Interviewer: The target is a glycosyl hydrolase from Alphaproteobacteria, possibly just one domain of it: MPLPEDETINALVSAASLPTRLYAALPSGIWESQDAGVVWSQRSSASALAVAVHPTNADHVVAVTGNGLFESRDGGANWTALARA

The starting binder is a nanobody, numbered sequentially rather than by an antibody scheme: QVQLVESGGGSVQAGGSLRLSCAASGSLSSIYVVGWFRQAPGKEREGVAALNTGTRSPYYADSVKGRFTVSLDNAKNTVYLQMNSLKPEDTALYYCAASDINLTNVDNPKNYAYWGQGTQVTVSA

Predicted complex (target, then binder):
């Protein structure tokens, strides 16, 4: 699935330990690619402002959303709130 | 934005049944998880049941397994909690909650962004 073409990309990061893994923060949510941006999967519909990935673990991601700060340890498939907005 | 309204609470005798409803404003298409929580006086809010809206995979707290069933009616934008074989220990204010992100711990209320006002369930001995 491509990224939504009519949305602002608020943040885009690659995982240093696995550079083909990308995470994008969009108004439509958090999006993830395993193939350097060829195919994207939506991992959240929570509007996202920022995203960061752990330097040695491409599955460990933190995102800033309109609903708070969230952490994933499984590449964005599941999340836990670290702080609420 | 999602607004949630619970209904169906009331008083029943032990062994009875109630069905709670959680009506959502708008579409549940942006919602990944719906959870049911309860809070008795003097206790912390605890997870009771949850439903992944895509896979329809349910979660139940051990204390309610086999007695409670969570379900979703997409056409009505409504999630249900069928409560059977009710016990006095089930007496609590019951809340519906929703998440626009998939959750590792569906029973943790801190993970949910949207909450209803609650509906009281009272089970007399």

What is the site like?

Designer: It combines target strand residues, including Ser44, Phe70 and Trp79, with loop residues such as Ser45, Ala46 and Asn67. The binder meets it with CDR3 and part of CDR1. All structures and outcomes here are computed predictions and may not reflect real binding.

Interviewer: The binder's Asp100, in CDR3, hydrogen-bonds to the target's Ser45, Ala46 and Asn67 and rests against Ala46. What does D100N do to the strength of the complex?

Designer: It is predicted to weaken it. The variant has no reliable pose, so why a similarly sized neutral amide fares worse is unclear.

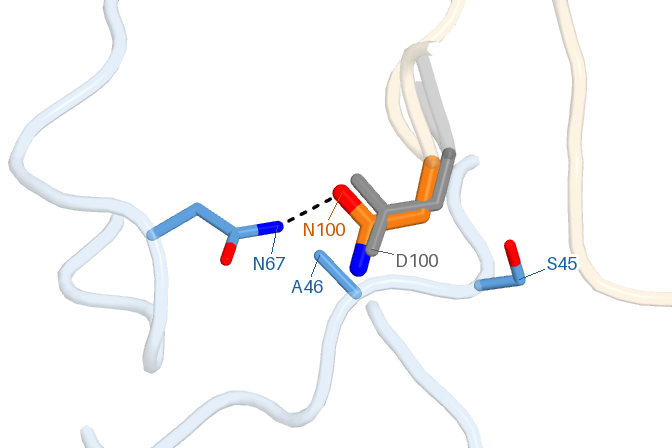
D100N beside the target's Ser45, Ala46 and Asn67, with the old side chain gray, the new one orange and target residues blue. Dashes in these pictures mark polar contacts in a single prediction; only those that persist from model to model count as bonds in the text.

Interviewer: Ile101, also in CDR3, lies against the target's Ser44, Phe70 and Trp79. Is I101Y predicted to bind more strongly?

Designer: No, more weakly, and its placement is uncertain. Tyrosine's hydroxyl may be unwelcome in this largely nonpolar patch.

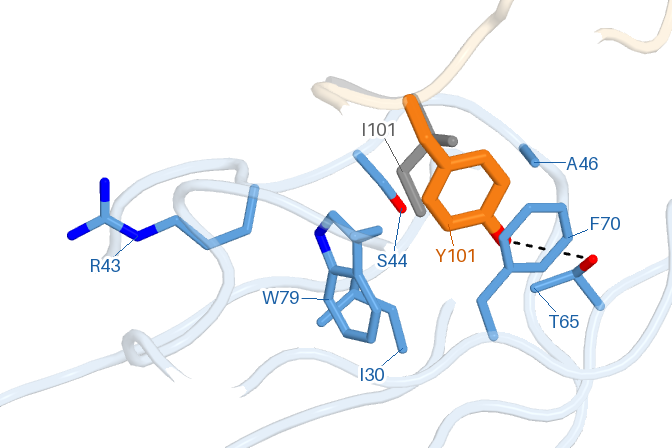
I101Y with the target's Ile30, Ser44, Phe70 and Trp79.

Interviewer: CDR3's Leu103 only grazes the target's Asn78 and Trp79. What would you anticipate from L103F?

Designer: A predicted decline, with no dependable pose. Leucine's slight contacts don't explain it.

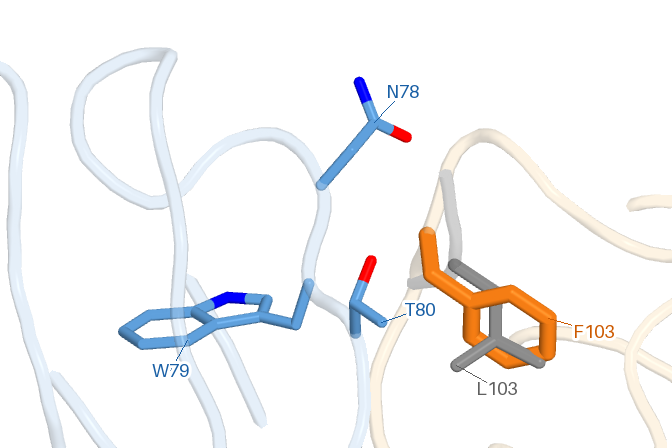
L103F, laid onto the earlier design's pose, near the target's Asn78, Trp79 and Thr80.

Interviewer: Back to the binder's Asp100 and its bonds to the target's Ser45, Ala46 and Asn67. Is D100W better, worse or a tie?

Designer: Worse, by prediction. No trustworthy pose emerges, though the double ring may be too large to fit here.

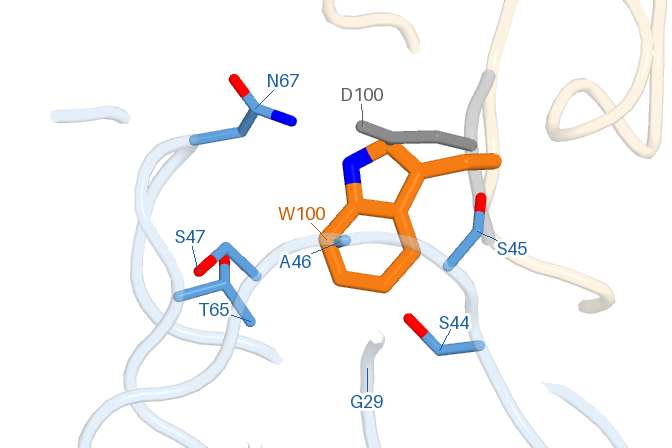
D100W, laid onto the earlier design's pose, near the target's Ser45, Ala46 and Asn67.

Interviewer: What does I101T do to affinity, replacing the isoleucine against the target's Ser44, Phe70 and Trp79?

Designer: It lowers predicted affinity and leaves the pose in doubt. Smaller, more polar threonine probably covers those aromatic rings poorly.

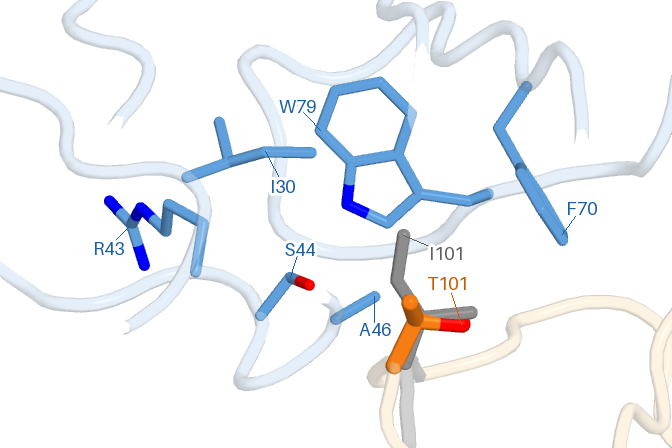
I101T, laid onto the earlier design's pose, near the target's Ser44, Phe70 and Trp79.

Interviewer: CDR3's Tyr114 just brushes the target's Asn67. What does Y114L do to the complex?

Designer: It weakens it in the model, with no settled pose. The ring might support the binder's own loop, but that is a guess.

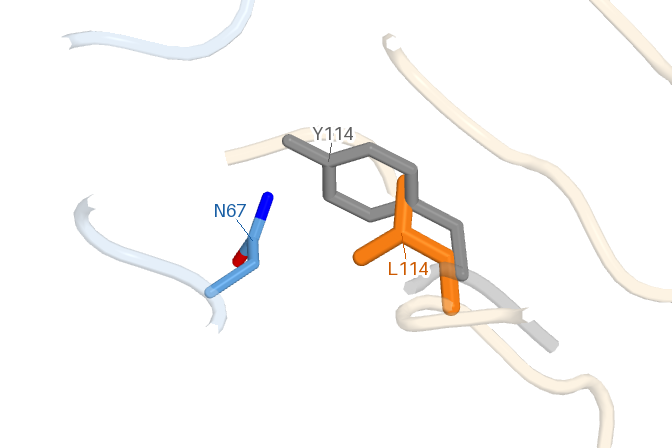
Y114L beside the target's Asn67.

Interviewer: Is L103Y predicted to bind more strongly, given leucine's faint contact with the target's Asn78 and Trp79?

Designer: No, more weakly, again without a credible pose. Both rings tried here lose, perhaps because leucine's shape suits the loop better.

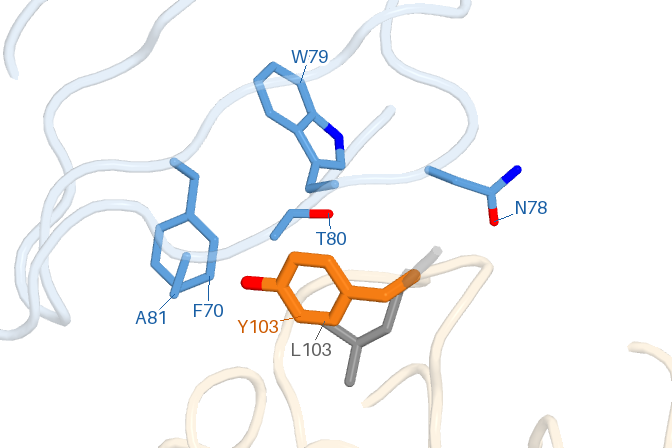
L103Y, laid onto the earlier design's pose, near the target's Asn78, Trp79 and Thr80.

Interviewer: In CDR1, Tyr32 rests on the target's Ser44. What would you anticipate from Y32M?

Designer: Essentially no predicted change, so the incumbent, our best design so far, stays. Methionine also rests on Ser44, though the binder's Asp100 loses its backbone-to-backbone bond with the target's Ser45. This contact apparently doesn't require a ring.

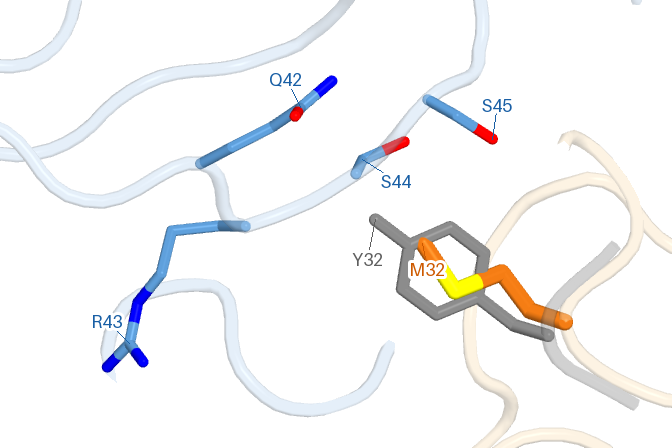
Y32M with the target's Gln42, Arg43, Ser44 and Ser45.

Interviewer: L103R puts a positive charge where leucine skims the target's Asn78 and Trp79. Better, worse or tie?

Designer: Worse in the prediction, with no convincing placement. A long, charged side chain may replace compact, nonpolar leucine poorly.

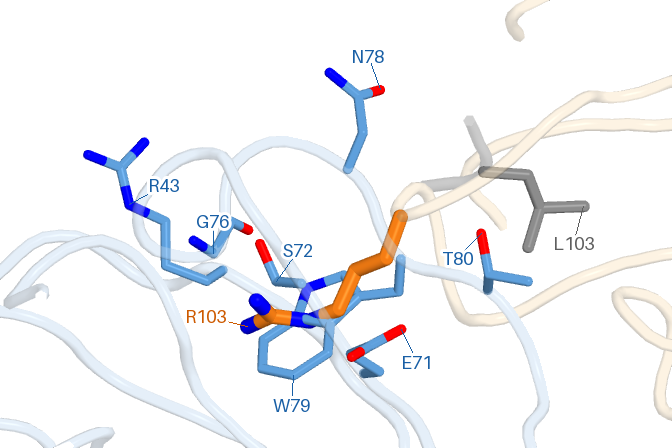
L103R, laid onto the earlier design's pose, near the target's Arg43, Glu71, Asn78 and Trp79.

Interviewer: D100Q swaps the aspartate bonded to the target's Ser45, Ala46 and Asn67 for a longer amide. What happens to affinity?

Designer: It is expected to fall. As with asparagine, the pose is unresolved, so being able to hydrogen-bond seems insufficient here.

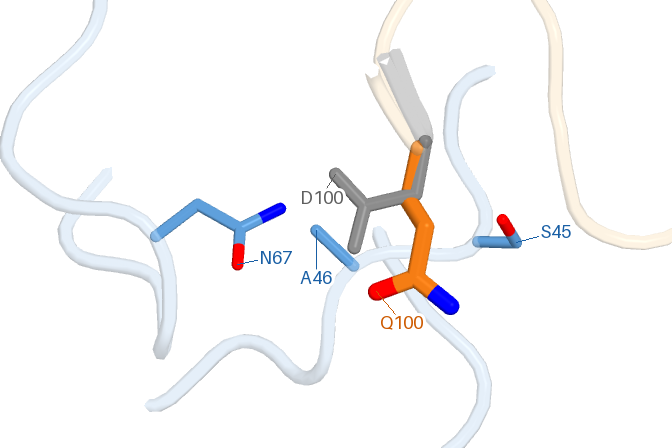
D100Q beside the target's Ser45, Ala46 and Asn67.

Interviewer: What does I101F do to the complex, replacing isoleucine against the target's Ser44, Phe70 and Trp79?

Designer: It greatly strengthens the predicted complex and becomes the incumbent. Phenylalanine keeps those contacts and adds the target's Ile30 and Ala46, although the binder's Asp100 loses a hydrogen bond to Ser45. The ring probably fills this nonpolar patch more completely. Tyrosine differs only by its hydroxyl, suggesting that this group is what the patch cannot accommodate.

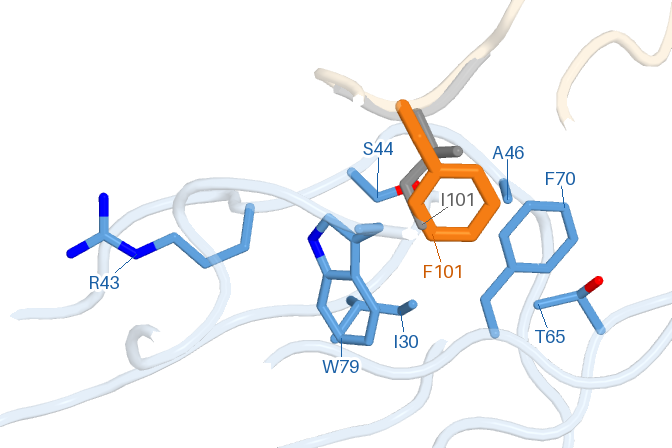
I101F with the target's Ile30, Ser44, Ala46, Phe70 and Trp79.

Interviewer: In this incumbent, Tyr32 lies against the target's Ser44 and Ser45. Is Y32H predicted to bind more strongly?

Designer: No, more weakly. Histidine makes only glancing contact with the target's Arg43, Ser44 and Ser45. Since methionine held level earlier, reach and nonpolar surface may matter more than aromaticity.

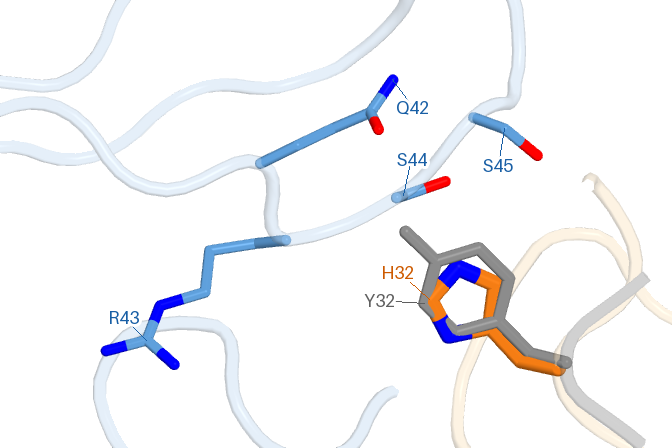
Y32H with the target's Gln42, Arg43, Ser44 and Ser45.

Interviewer: CDR3's Asn108 has no steady contact with the target. What would you anticipate from N108D?

Designer: A predicted improvement, and it joins I101F in the incumbent. Aspartate makes no lasting contact either, so the interface offers no explanation. An effect on loop shape or overall charge is possible.

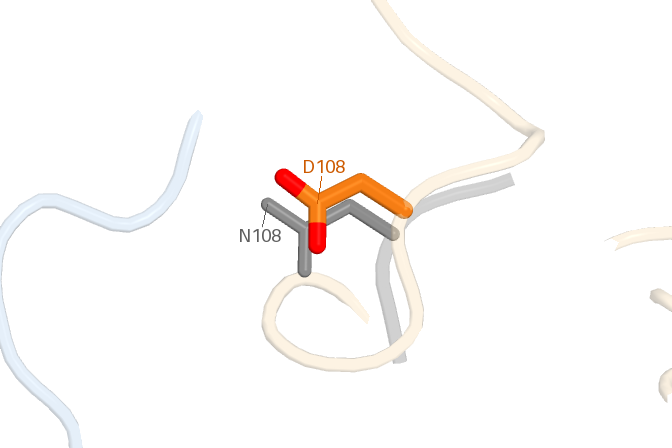
N108D, with no target residue close enough to be drawn.

Interviewer: CDR3's Ala113 sits against the target's Asn67. Is A113Y better, worse or a tie?

Designer: A predicted tie, so alanine stays. Tyrosine sits against the same residue, suggesting there is room for bulk but little to gain from it.

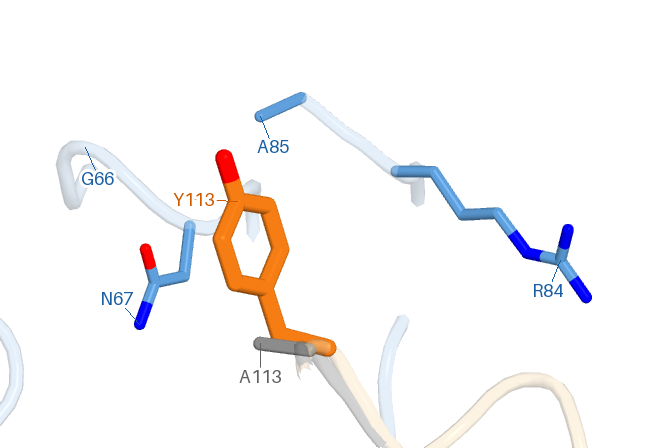
A113Y with the target's Gly66, Asn67, Arg84 and Ala85.

Interviewer: Leu103 still only grazes the target's Asn78 and Trp79. What does L103D do to affinity?

Designer: It lowers predicted affinity sharply, leaving no reliable pose. With both charges and both rings losing, leucine may help shape the loop between the binder's Asn102 and Thr104, which both bond to Trp79.

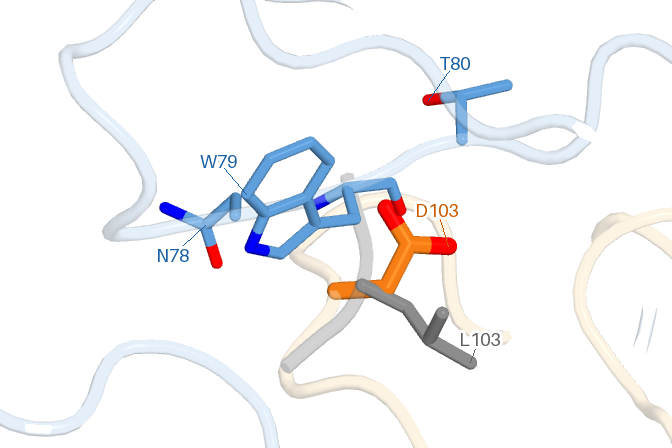
L103D near the target's Asn78, Trp79 and Thr80.

Interviewer: That Asn102 pairs backbone to backbone with the target's Trp79. What does N102L do to the complex?

Designer: It weakens it greatly in the model. The backbone bond survives, while the binder's Tyr32 loses contact with the target's Ser45. That hardly explains so large a drop; asparagine's polar side chain may help hold the loop's conformation.

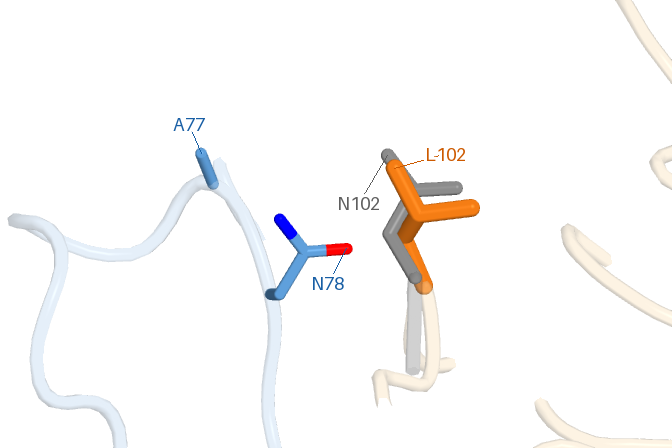
N102L beside the target's Ala77 and Asn78.

Interviewer: The incumbent's Asp100 now has backbone hydrogen bonds with the target's Ser44 and Ser45, lies against Ser45 and Ala46, and bonds to Asn67. Is D100F predicted to bind more strongly?

Designer: Yes, and it is carried forward. Phenylalanine keeps the backbone bonds and packing but gives up the bond to Asn67. The binder's Tyr114 now bonds to and rests against Asn67, and Phe101 also reaches the target's Thr65. Neighbouring residues thus seem to compensate, making the charge dispensable. The earlier substitutions here lacked I101F and N108D, so the comparison with them isn't direct.

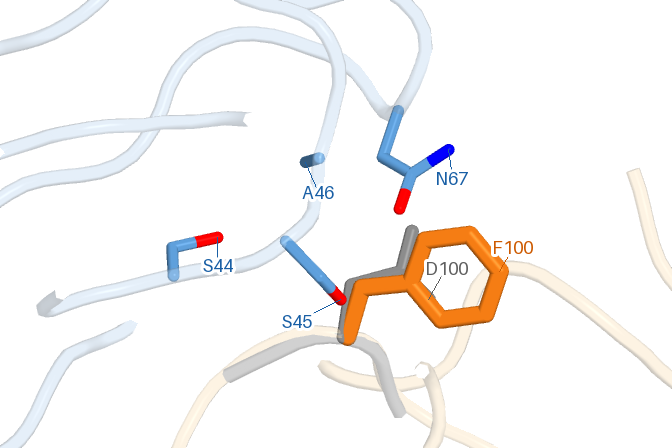
D100F with the target's Ser44, Ser45, Ala46 and Asn67.

Interviewer: Which design is best overall?

Designer: The one carrying D100F/I101F/N108D, predicted to be far better than the start, with a confidently modelled interface: QVQLVESGGGSVQAGGSLRLSCAASGSLSSIYVVGWFRQAPGKEREGVAALNTGTRSPYYADSVKGRFTVSLDNAKNTVYLQMNSLKPEDTALYYCAASFFNLTNVDDPKNYAYWGQGTQVTVSA

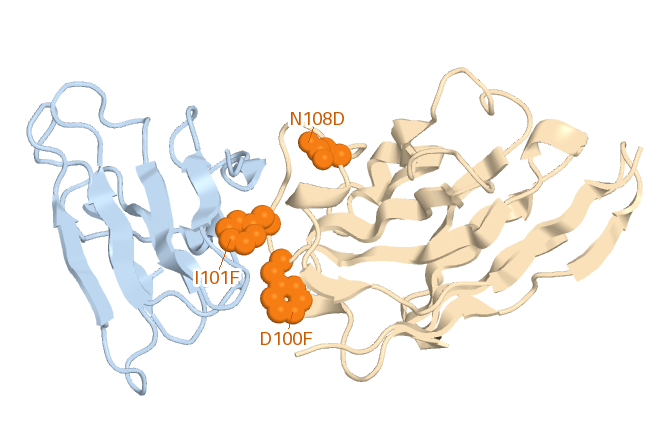
The whole final complex, with the target pale blue, the binder pale orange and side chains that differ from the start as orange spheres.

Interviewer: What does this target want from a binder?

Designer: The predictions chiefly favor phenylalanine at binder position 101, covering the target's Ile30, Ser44, Ala46, Thr65, Phe70 and Trp79. Alongside it they favor phenylalanine at 100 against the target's Ser45 and Ala46, tyrosine at 114 to engage its Asn67, and aspartate at 108, away from the interface.

Hydrogen bonds involving backbone frame that core: the binder's Ser30 and Phe100 to the target's Ser45, its Asn102 and Thr104 to Trp79, and its Asn111 to Ala81. Binder position 32 takes tyrosine or, in the starting design, methionine, while 113 tolerates alanine or tyrosine.

The predictions argue against hydroxyl-bearing side chains at 101, histidine at 32, leucine at 102 or 114, and, at least in the starting design, amides or tryptophan at 100. They also favor keeping Leu103 over a ring or a charge, however little of the target it touches.